# Editing a nanobody against a Desmospora iron-sulfur cluster assembly protein

The target, an iron-sulfur cluster assembly protein from Desmospora (possibly one domain of it): MEVIIEPNTHQRLMECRPTTDAALRLAALHEGCGCGATLLYEMNWDLPQPDDLRQEVGSITVVVDRESALYFDSTLQVEHLPDANGFSLKSANQIYLSNTAL

The starting nanobody, numbered sequentially along the chain: EVQLQASGGGFVQPGGSLRLSCAASGSSFSTYNMGWFRQAPGKEREFVSAILANISGTSYYADSVKGRFTISRDNSKNTVYLQMNSLRAEDTATYYCAPLKGPIYRGYYDYWGQGTQVTVSS

Predicted structure:
């Protein structure tokens, strides 16, 4: 898994990071139970866990748990959306999050 | 499933030390990542420290407490500790413990318990 963060987005992430040890967690979560379950994507600051897949992008550590990694494409892009004051997460094939606050 | 009780707070002068305890009920305590948080009057609750359930006991600290606070755990007593040294006035707050069940910086917790008051004043 490769995460691309352009310099302007990287700077914005550094500005909103709550502590130096915080990592940017990408998650795919199942919502509901049984036959009605849906897949929910999230991007949040979190503490790294021992079994995380990790990537350092500049000064930002990006983490994904092994189960969530199954639901993401191999190359991901995180972008700051200045007009929305939020961030997007997408691949060439899919938009996972069109706008989320951090 | 887990009930938590923080204790050990009190009044202390700047530069002093206190040790907080967080006792848990339940047989699965050793599987939880645990954290300390604090809230001063009129401010939002903030992260203080965390200890993971892994064998090495990986620990994290807020930047403002690094080098002064130490988190530890004793699974045989179902207890997490926060040793607070070199206390400052800005450490005055109610301190809470909680299991970490999601992203810790968004307040993603089911409940917090009562907490224990720490007051640092000369």
């Amino acid at each position: 898994m490769e995460v691309i963060i352009e310099p302007n987005t990287h700077q914005r992430l550094m500005e909103c990071r709550p502590t130096t040890d915080a990592a940017l967690r990408l998650a795919a979560l199942h919502e509901g139970c049984g036959c009605g379950a849906t897949l929910l994507y999230e991007m949040n600051w979190d503490l790294p866990q021992p079994d995380d897949l990790r990537q350092e992008v500049g000064s930002i550590t990006v983490v994904v748990d092994r189960e969530s990694a199954l639901y993401f494409d191999s190359t991901l892009q995180v972008e700051h959306l200045p007009d929305a004051n939020g961030f997007s997460l997408k691949s060439a094939n899919q938009i996972y999050l069109s706008n989320t606050a951090l | 499933e887990v009930q938590l009780q923080a204790s050990g707070g009190g009044f202390v002068q700047p530069g002093g030390s206190l040790r907080l305890s967080c006792a848990a009920s339940g047989s699965s305590f050793s599987t939880y990542n645990m954290g300390w948080f604090r809230q001063a009057p009129g401010k939002e609750r903030e992260f203080v420290s965390a200890i993971l359930a892994n064998i090495s006991g990986t620990s994290y600290y807020a930047d403002s407490v690094k080098g002064r606070f130490t988190i530890s755990r004793d699974n045989s007593k179902n207890t997490v500790y926060l040793q607070m040294n070199s206390l400052r006035a800005e450490d005055t707050a109610t301190y809470y413990c909680a299991p970490l069940k999601g992203p810790i910086y968004r307040g993603y917790y089911d409940y917090w318990g009562q907490g224990t008051q720490v007051t640092v004043s000369s």

Every structure here was computed, and every statement about binding is inferred from those predictions, not measured.

## Step 1

With N33T+Y105T, predicted affinity decreased, and the starting design remained the incumbent. In the binder's CDR3, Tyr105 had covered target Pro18, Thr19, Ala22, Trp45, Asp46 and Leu47 and hydrogen-bonded to Thr19. The smaller threonine reached only Pro18. In CDR1, Thr33 lost the asparagine's hydrogen bond to target Gln49. Binder Asp63 gained bonds to target Thr19, and binder Ile104 met target Pro18, but these apparently did not compensate.

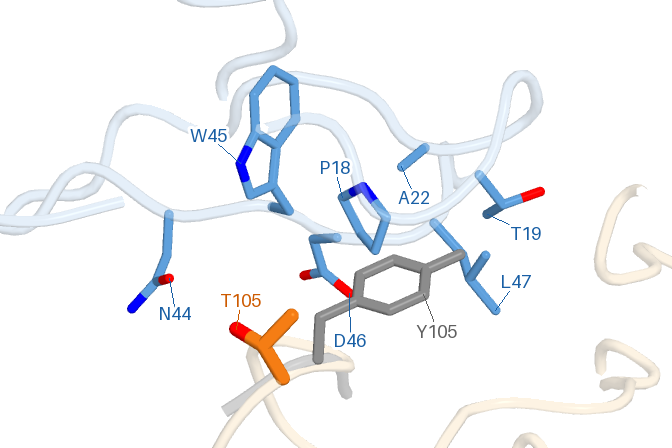
Y105T near target Pro18, Thr19 and Trp45, with the old side chain gray, the new one orange and target residues blue. Here and below, any dashes link polar atoms that lie close in one sampled model; the description keeps to bonds found in a majority of the models.

## Step 2

N33S+L52F scored far below the incumbent. Binder Asn33 had bonded to target Gln49, while Leu52 in CDR2 lay against target Gln49 and Pro50. The variant could not be placed reliably. Serine may have been too short, or phenylalanine too bulky, for this loop of the target.

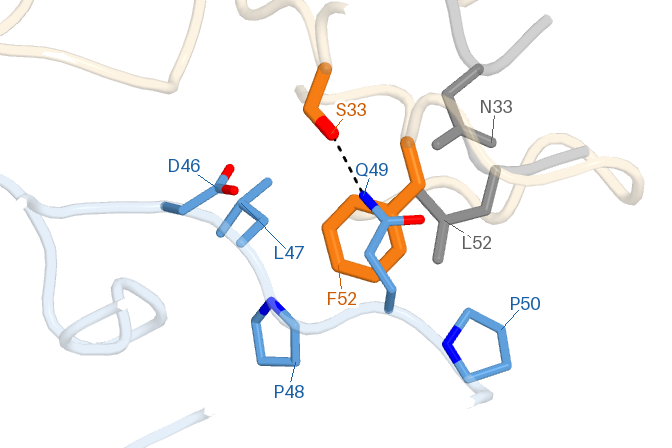
L52F and N33S beside target Pro48, Gln49 and Pro50.

## Step 3

N33T+L100V increased predicted affinity, and both edits entered the incumbent. Binder Thr33 only brushed target Gln49, without the former hydrogen bond. Leu100 in CDR3 had grazed target Leu47, whereas valine made no lasting contact, and the binder's framework Phe47 also lost its hold on that leucine. These losses do not explain the gain.

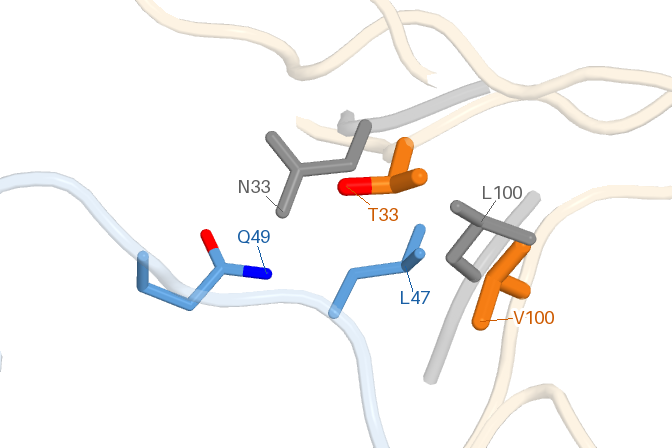
N33T and L100V with target Leu47 and Gln49.

## Step 4

P103S+Y105T scored far above the incumbent, and both edits were carried forward. Binder Ser103 rested against target Asn44, as proline had. Thr105 gave up the tyrosine's broad coverage and hydrogen bond, keeping target Pro18 and Trp45.

Elsewhere, binder Thr33 bonded to target Gln49, binder Phe47 returned to target Leu47, and the backbone of binder Asp63 bonded to target Thr19. Binder Tyr60 left target Asp21, and binder Ile104 lost a backbone bond to target Asp46.

Removing a rigid proline and a bulky ring together may have let CDR3 settle differently. Y105T had been part of a losing pair in step 1, so its value probably depended on its neighbors.

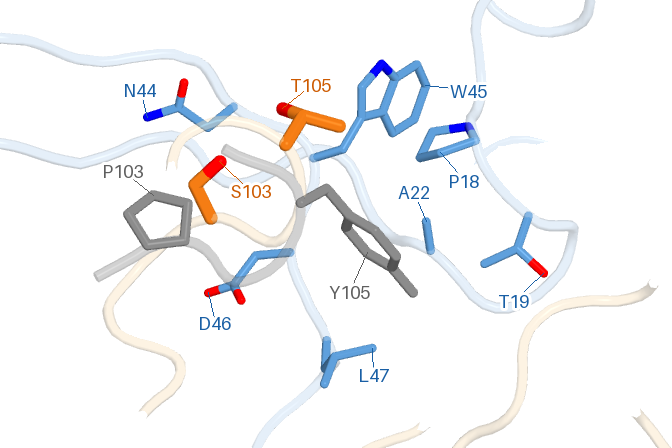
Y105T and P103S near target Pro18, Asn44 and Trp45.

## Step 5

Predicted affinity decreased sharply with L52I+T105R, leaving the incumbent in place. No dependable binding geometry emerged. Isoleucine branches closer to the backbone than binder Leu52 and may have fitted target Gln49 and Pro50 poorly. Arginine put a long, charged chain where binder Thr105 had met the largely nonpolar target Pro18 and Trp45.

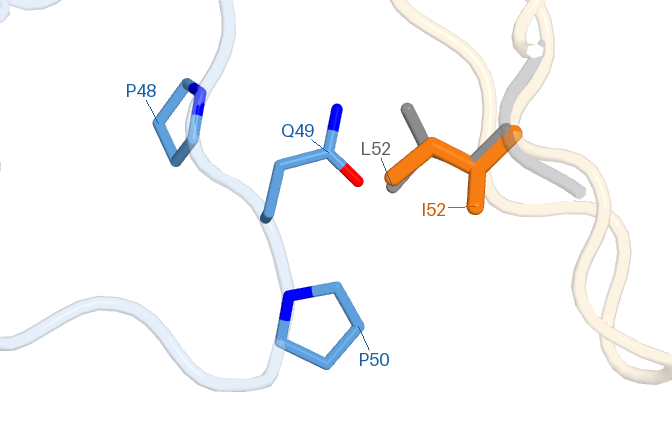
L52I, laid onto the earlier design's pose, beside target Pro48, Gln49 and Pro50.

## Step 6

T33I+S103D fell far below the incumbent. The position of the binder became uncertain. Isoleucine lacks the hydroxyl with which binder Thr33 could bond to target Gln49. Aspartate at binder position 103, beside target Asn44, may also have been repelled by the nearby target Asp46.

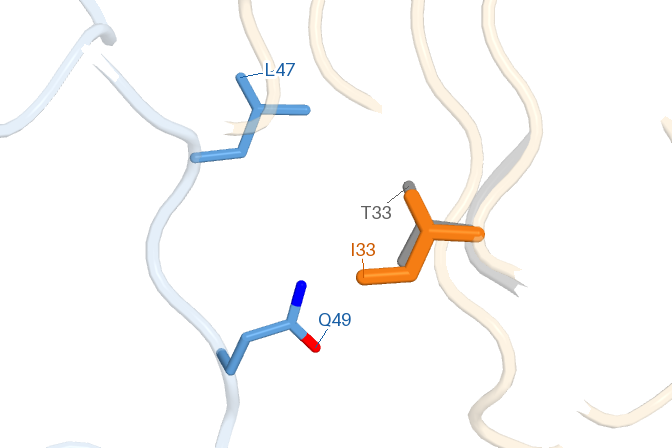
T33I, superimposed on the earlier design's pose, with target Leu47 and Gln49.

## Step 7

S103H+I104N brought a large decrease in predicted affinity. Binder Ile104 had nestled against target Pro18, Trp45, Asp46 and Leu47, pairing its backbone with that of Trp45. A polar asparagine probably suited this patch less well, and histidine added bulk beside target Asn44. With no trustworthy complex, neither explanation could be checked.

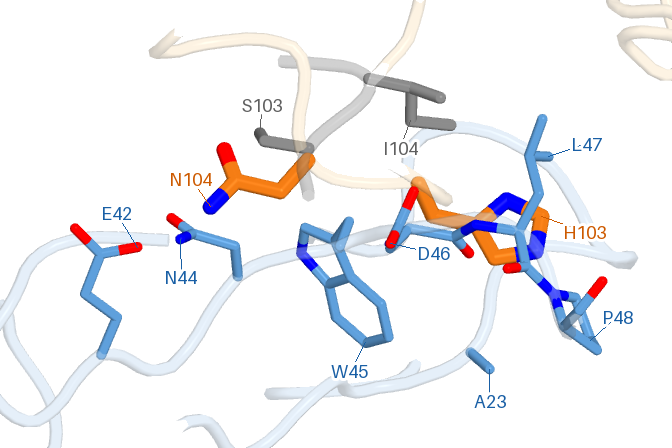
I104N and S103H, laid onto the earlier design's pose, near target Asn44, Trp45 and Leu47.

## Step 8

The pair I104W+T105F also scored far below the incumbent. Binder Ile104 and Thr105 had shared target Pro18 and Trp45, and the variant found no convincing placement. Aromatic rings often suit such surfaces, and tyrosine had fitted at position 105 earlier, but two adjacent rings may have been too much.

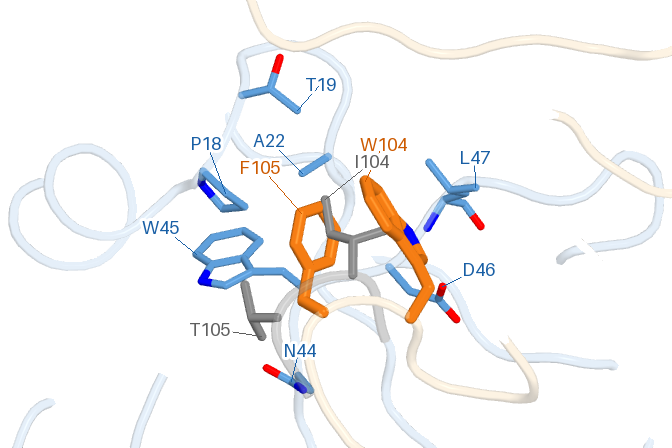
I104W and T105F by target Pro18, Trp45 and Leu47.

## Step 9

For A50D+N54D, predicted affinity decreased steeply. In the binder's CDR2, Ala50 had lightly touched target Leu47, and Asn54 had leaned on target Pro50. The new complex was unresolved. Burying carboxylates against these nonpolar residues would cost them their water without supplying a countercharge.

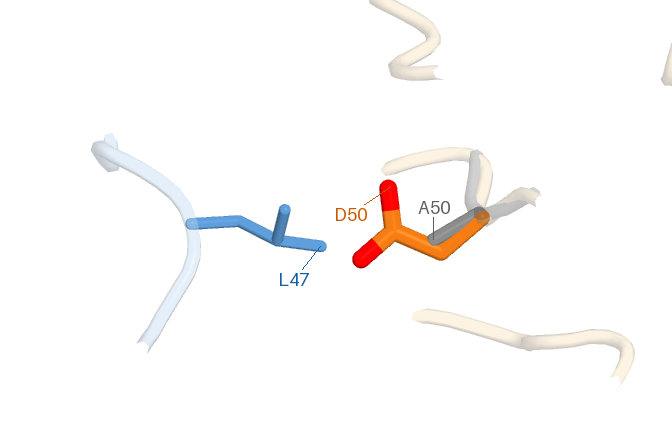
A50D, overlaid on the earlier design's pose, next to target Leu47.

## Step 10

G102P+T105S scored far below the incumbent. Binder Gly102 had skimmed target Arg25, Asn44, Trp45 and Asp46, where proline may have imposed an unsuitable backbone shape. Serine removed the methyl group from binder Thr105, leaving less to offer target Pro18 and Trp45. The prediction settled on no clear arrangement.

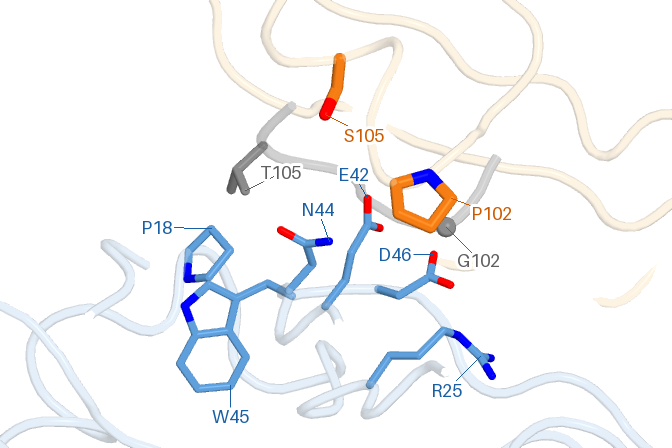
G102P and T105S, laid onto the earlier design's pose, near target Pro18, Arg25 and Trp45.

## Step 11

A large decrease in predicted affinity followed S103G+I104E. Glycine removed the binder side chain that had met target Asn44. Glutamate replaced binder Ile104 with a charge, a likely mismatch for both the nonpolar patch and target Asp46. The variant could not be positioned with any certainty.

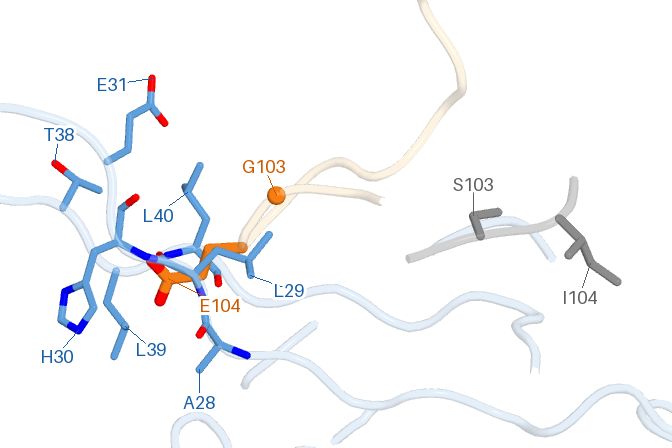
I104E and S103G, superimposed on the earlier design's pose, with target Leu29, His30 and Leu40.

## Step 12

I104W+R106W landed far below the incumbent. Binder Arg106 had hydrogen-bonded to target Asn44 and the backbone of target Ala101, a reach that tryptophan would struggle to reproduce. The other tryptophan may have overfilled the site of binder Ile104. No reliable complex was obtained.

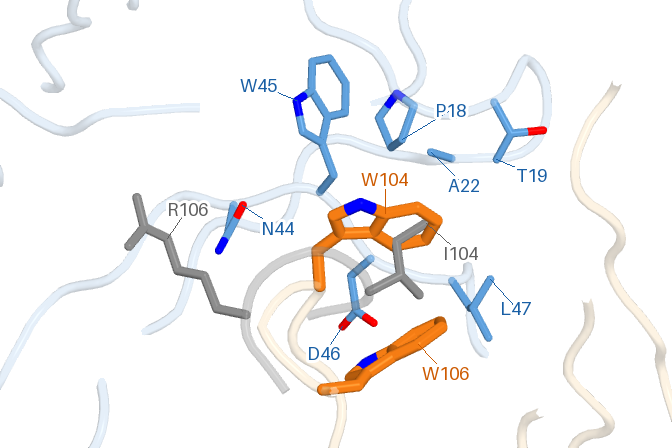
I104W and R106W near target Pro18, Asn44 and Trp45.

## Step 13

With N54R+I104M, predicted affinity decreased greatly. The binding mode was left in doubt. Methionine kept binder position 104 hydrophobic but lacked isoleucine's compact, branched shape, while arginine added length and charge beside target Pro50. Either edit could have been responsible.

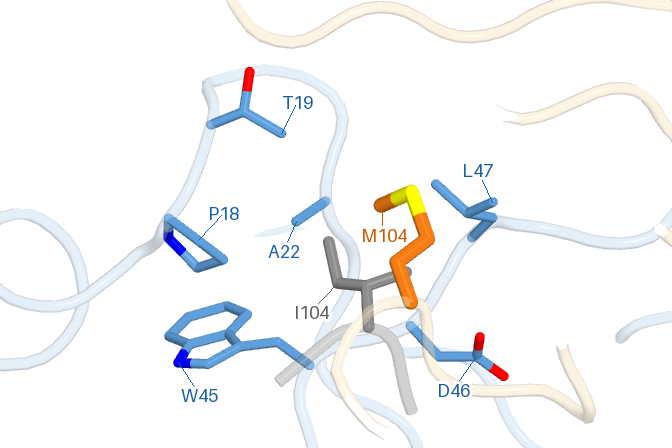
I104M, laid onto the earlier design's pose, against target Pro18, Trp45 and Leu47.

## Step 14

S103F+R106Y scored far below the incumbent. Binder Ser103 and Arg106 had both engaged target Asn44, and the aromatic pair yielded no credible placement. The rings may have crowded that polar residue, and tyrosine's hydroxyl was probably a poor substitute for arginine's hydrogen-bond donors.

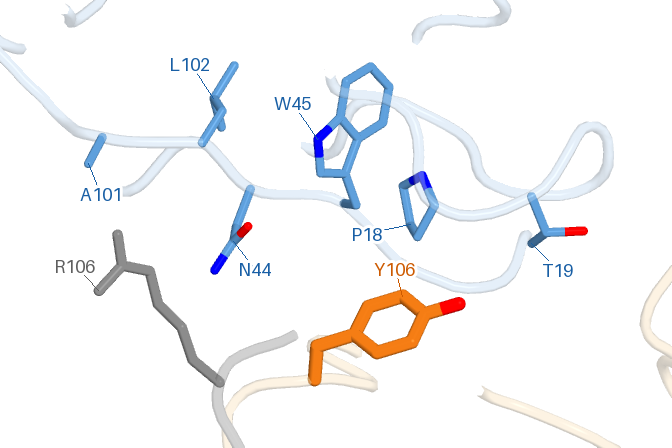
R106Y with target Asn44, Trp45 and Ala101.

## Step 15

S103G+R106F decreased predicted affinity by a wide margin. Here the binder shifted on the target. Its Gly103 left target Asn44 and only grazed Asp46, while its Phe106 made no persistent contact in place of the arginine's hydrogen bonds. Binder Ile104 also lost target Asp46, and binder Thr105 lost target Trp45, suggesting that the edited positions had helped seat the whole loop.

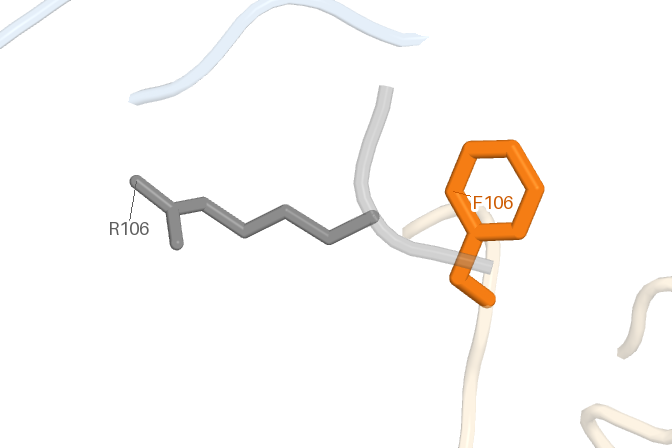
R106F, with the old binder laid onto the new pose and no target residue near enough to be drawn.

## Step 16

S103F+R106E came out far below the incumbent. Binder Phe103 moved from target Asn44 onto the patch around Pro18, Trp45 and Leu47 that Tyr105 had originally covered. Binder Glu106 held no steady contact, consistent with replacing hydrogen-bond donors by acceptors.

Although binder Tyr60 regained target Asp21, binder Ile104 lost target Pro18, binder Phe47 lost target Leu47, and binder Thr33 lost its bond to target Gln49. The ring's broad coverage thus came with losses across the interface.

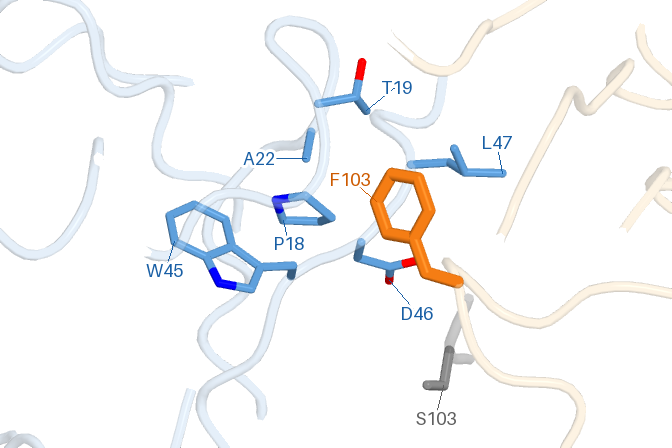
S103F, with the old binder laid onto the new pose, among target Pro18, Trp45 and Leu47.

## Step 17

Predicted affinity decreased heavily for I104F+T105L. Both edits enlarged binder side chains facing target Pro18 and Trp45, and the resulting complex was too uncertain to interpret. As in step 8, added hydrophobic bulk seemed a poor replacement for the compact pair.

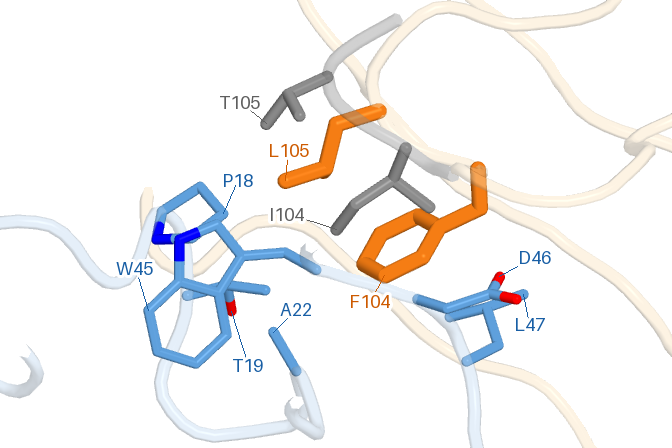
I104F and T105L near target Pro18, Trp45 and Leu47.

## What the target wants

The best design was the incumbent from step 4, carrying N33T+L100V+P103S+Y105T. It scored far above the start and had a confidently predicted interface.

Its sequence: EVQLQASGGGFVQPGGSLRLSCAASGSSFSTYTMGWFRQAPGKEREFVSAILANISGTSYYADSVKGRFTISRDNSKNTVYLQMNSLRAEDTATYYCAPVKGSITRGYYDYWGQGTQVTVSS

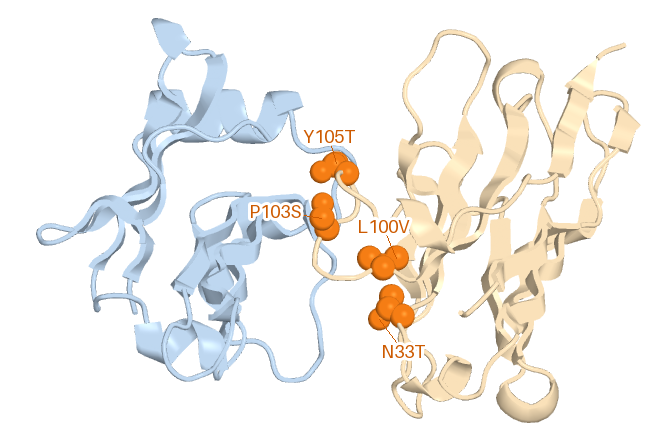
The whole final complex, with the target pale blue, the binder pale orange and the side chains that differ from the start as orange spheres.

The predictions favored compact CDR3 side chains against the target's Asn44–Leu47 stretch and Pro18. Binder Ile104 supplied branched hydrophobic packing and a backbone bond to target Trp45, flanked by the small, polar Ser103 and Thr105. Binder Arg106 offered a long hydrogen-bond donor to target Asn44 and the Ala101 backbone.

Along the target's Leu47–Pro50 loop, the favored design used Thr33 to bond to Gln49, Leu52 and Asn54 to cover Pro50, and framework Phe47 and Tyr60 to meet Leu47. At the target's Thr19–Asp21 loop, binder Asp63 hydrogen-bonded to both threonines, and binder Lys66 formed a salt bridge with Asp21. These framework residues were never edited, so their importance rests on contacts alone.

The predictions disfavored extra bulk at binder positions 103–105, acidic residues facing the target's nonpolar patches or Asp46, proline at position 102, and replacement of Ile104 or Arg106. Because every edit came in a pair, these preferences describe combinations more securely than single residues.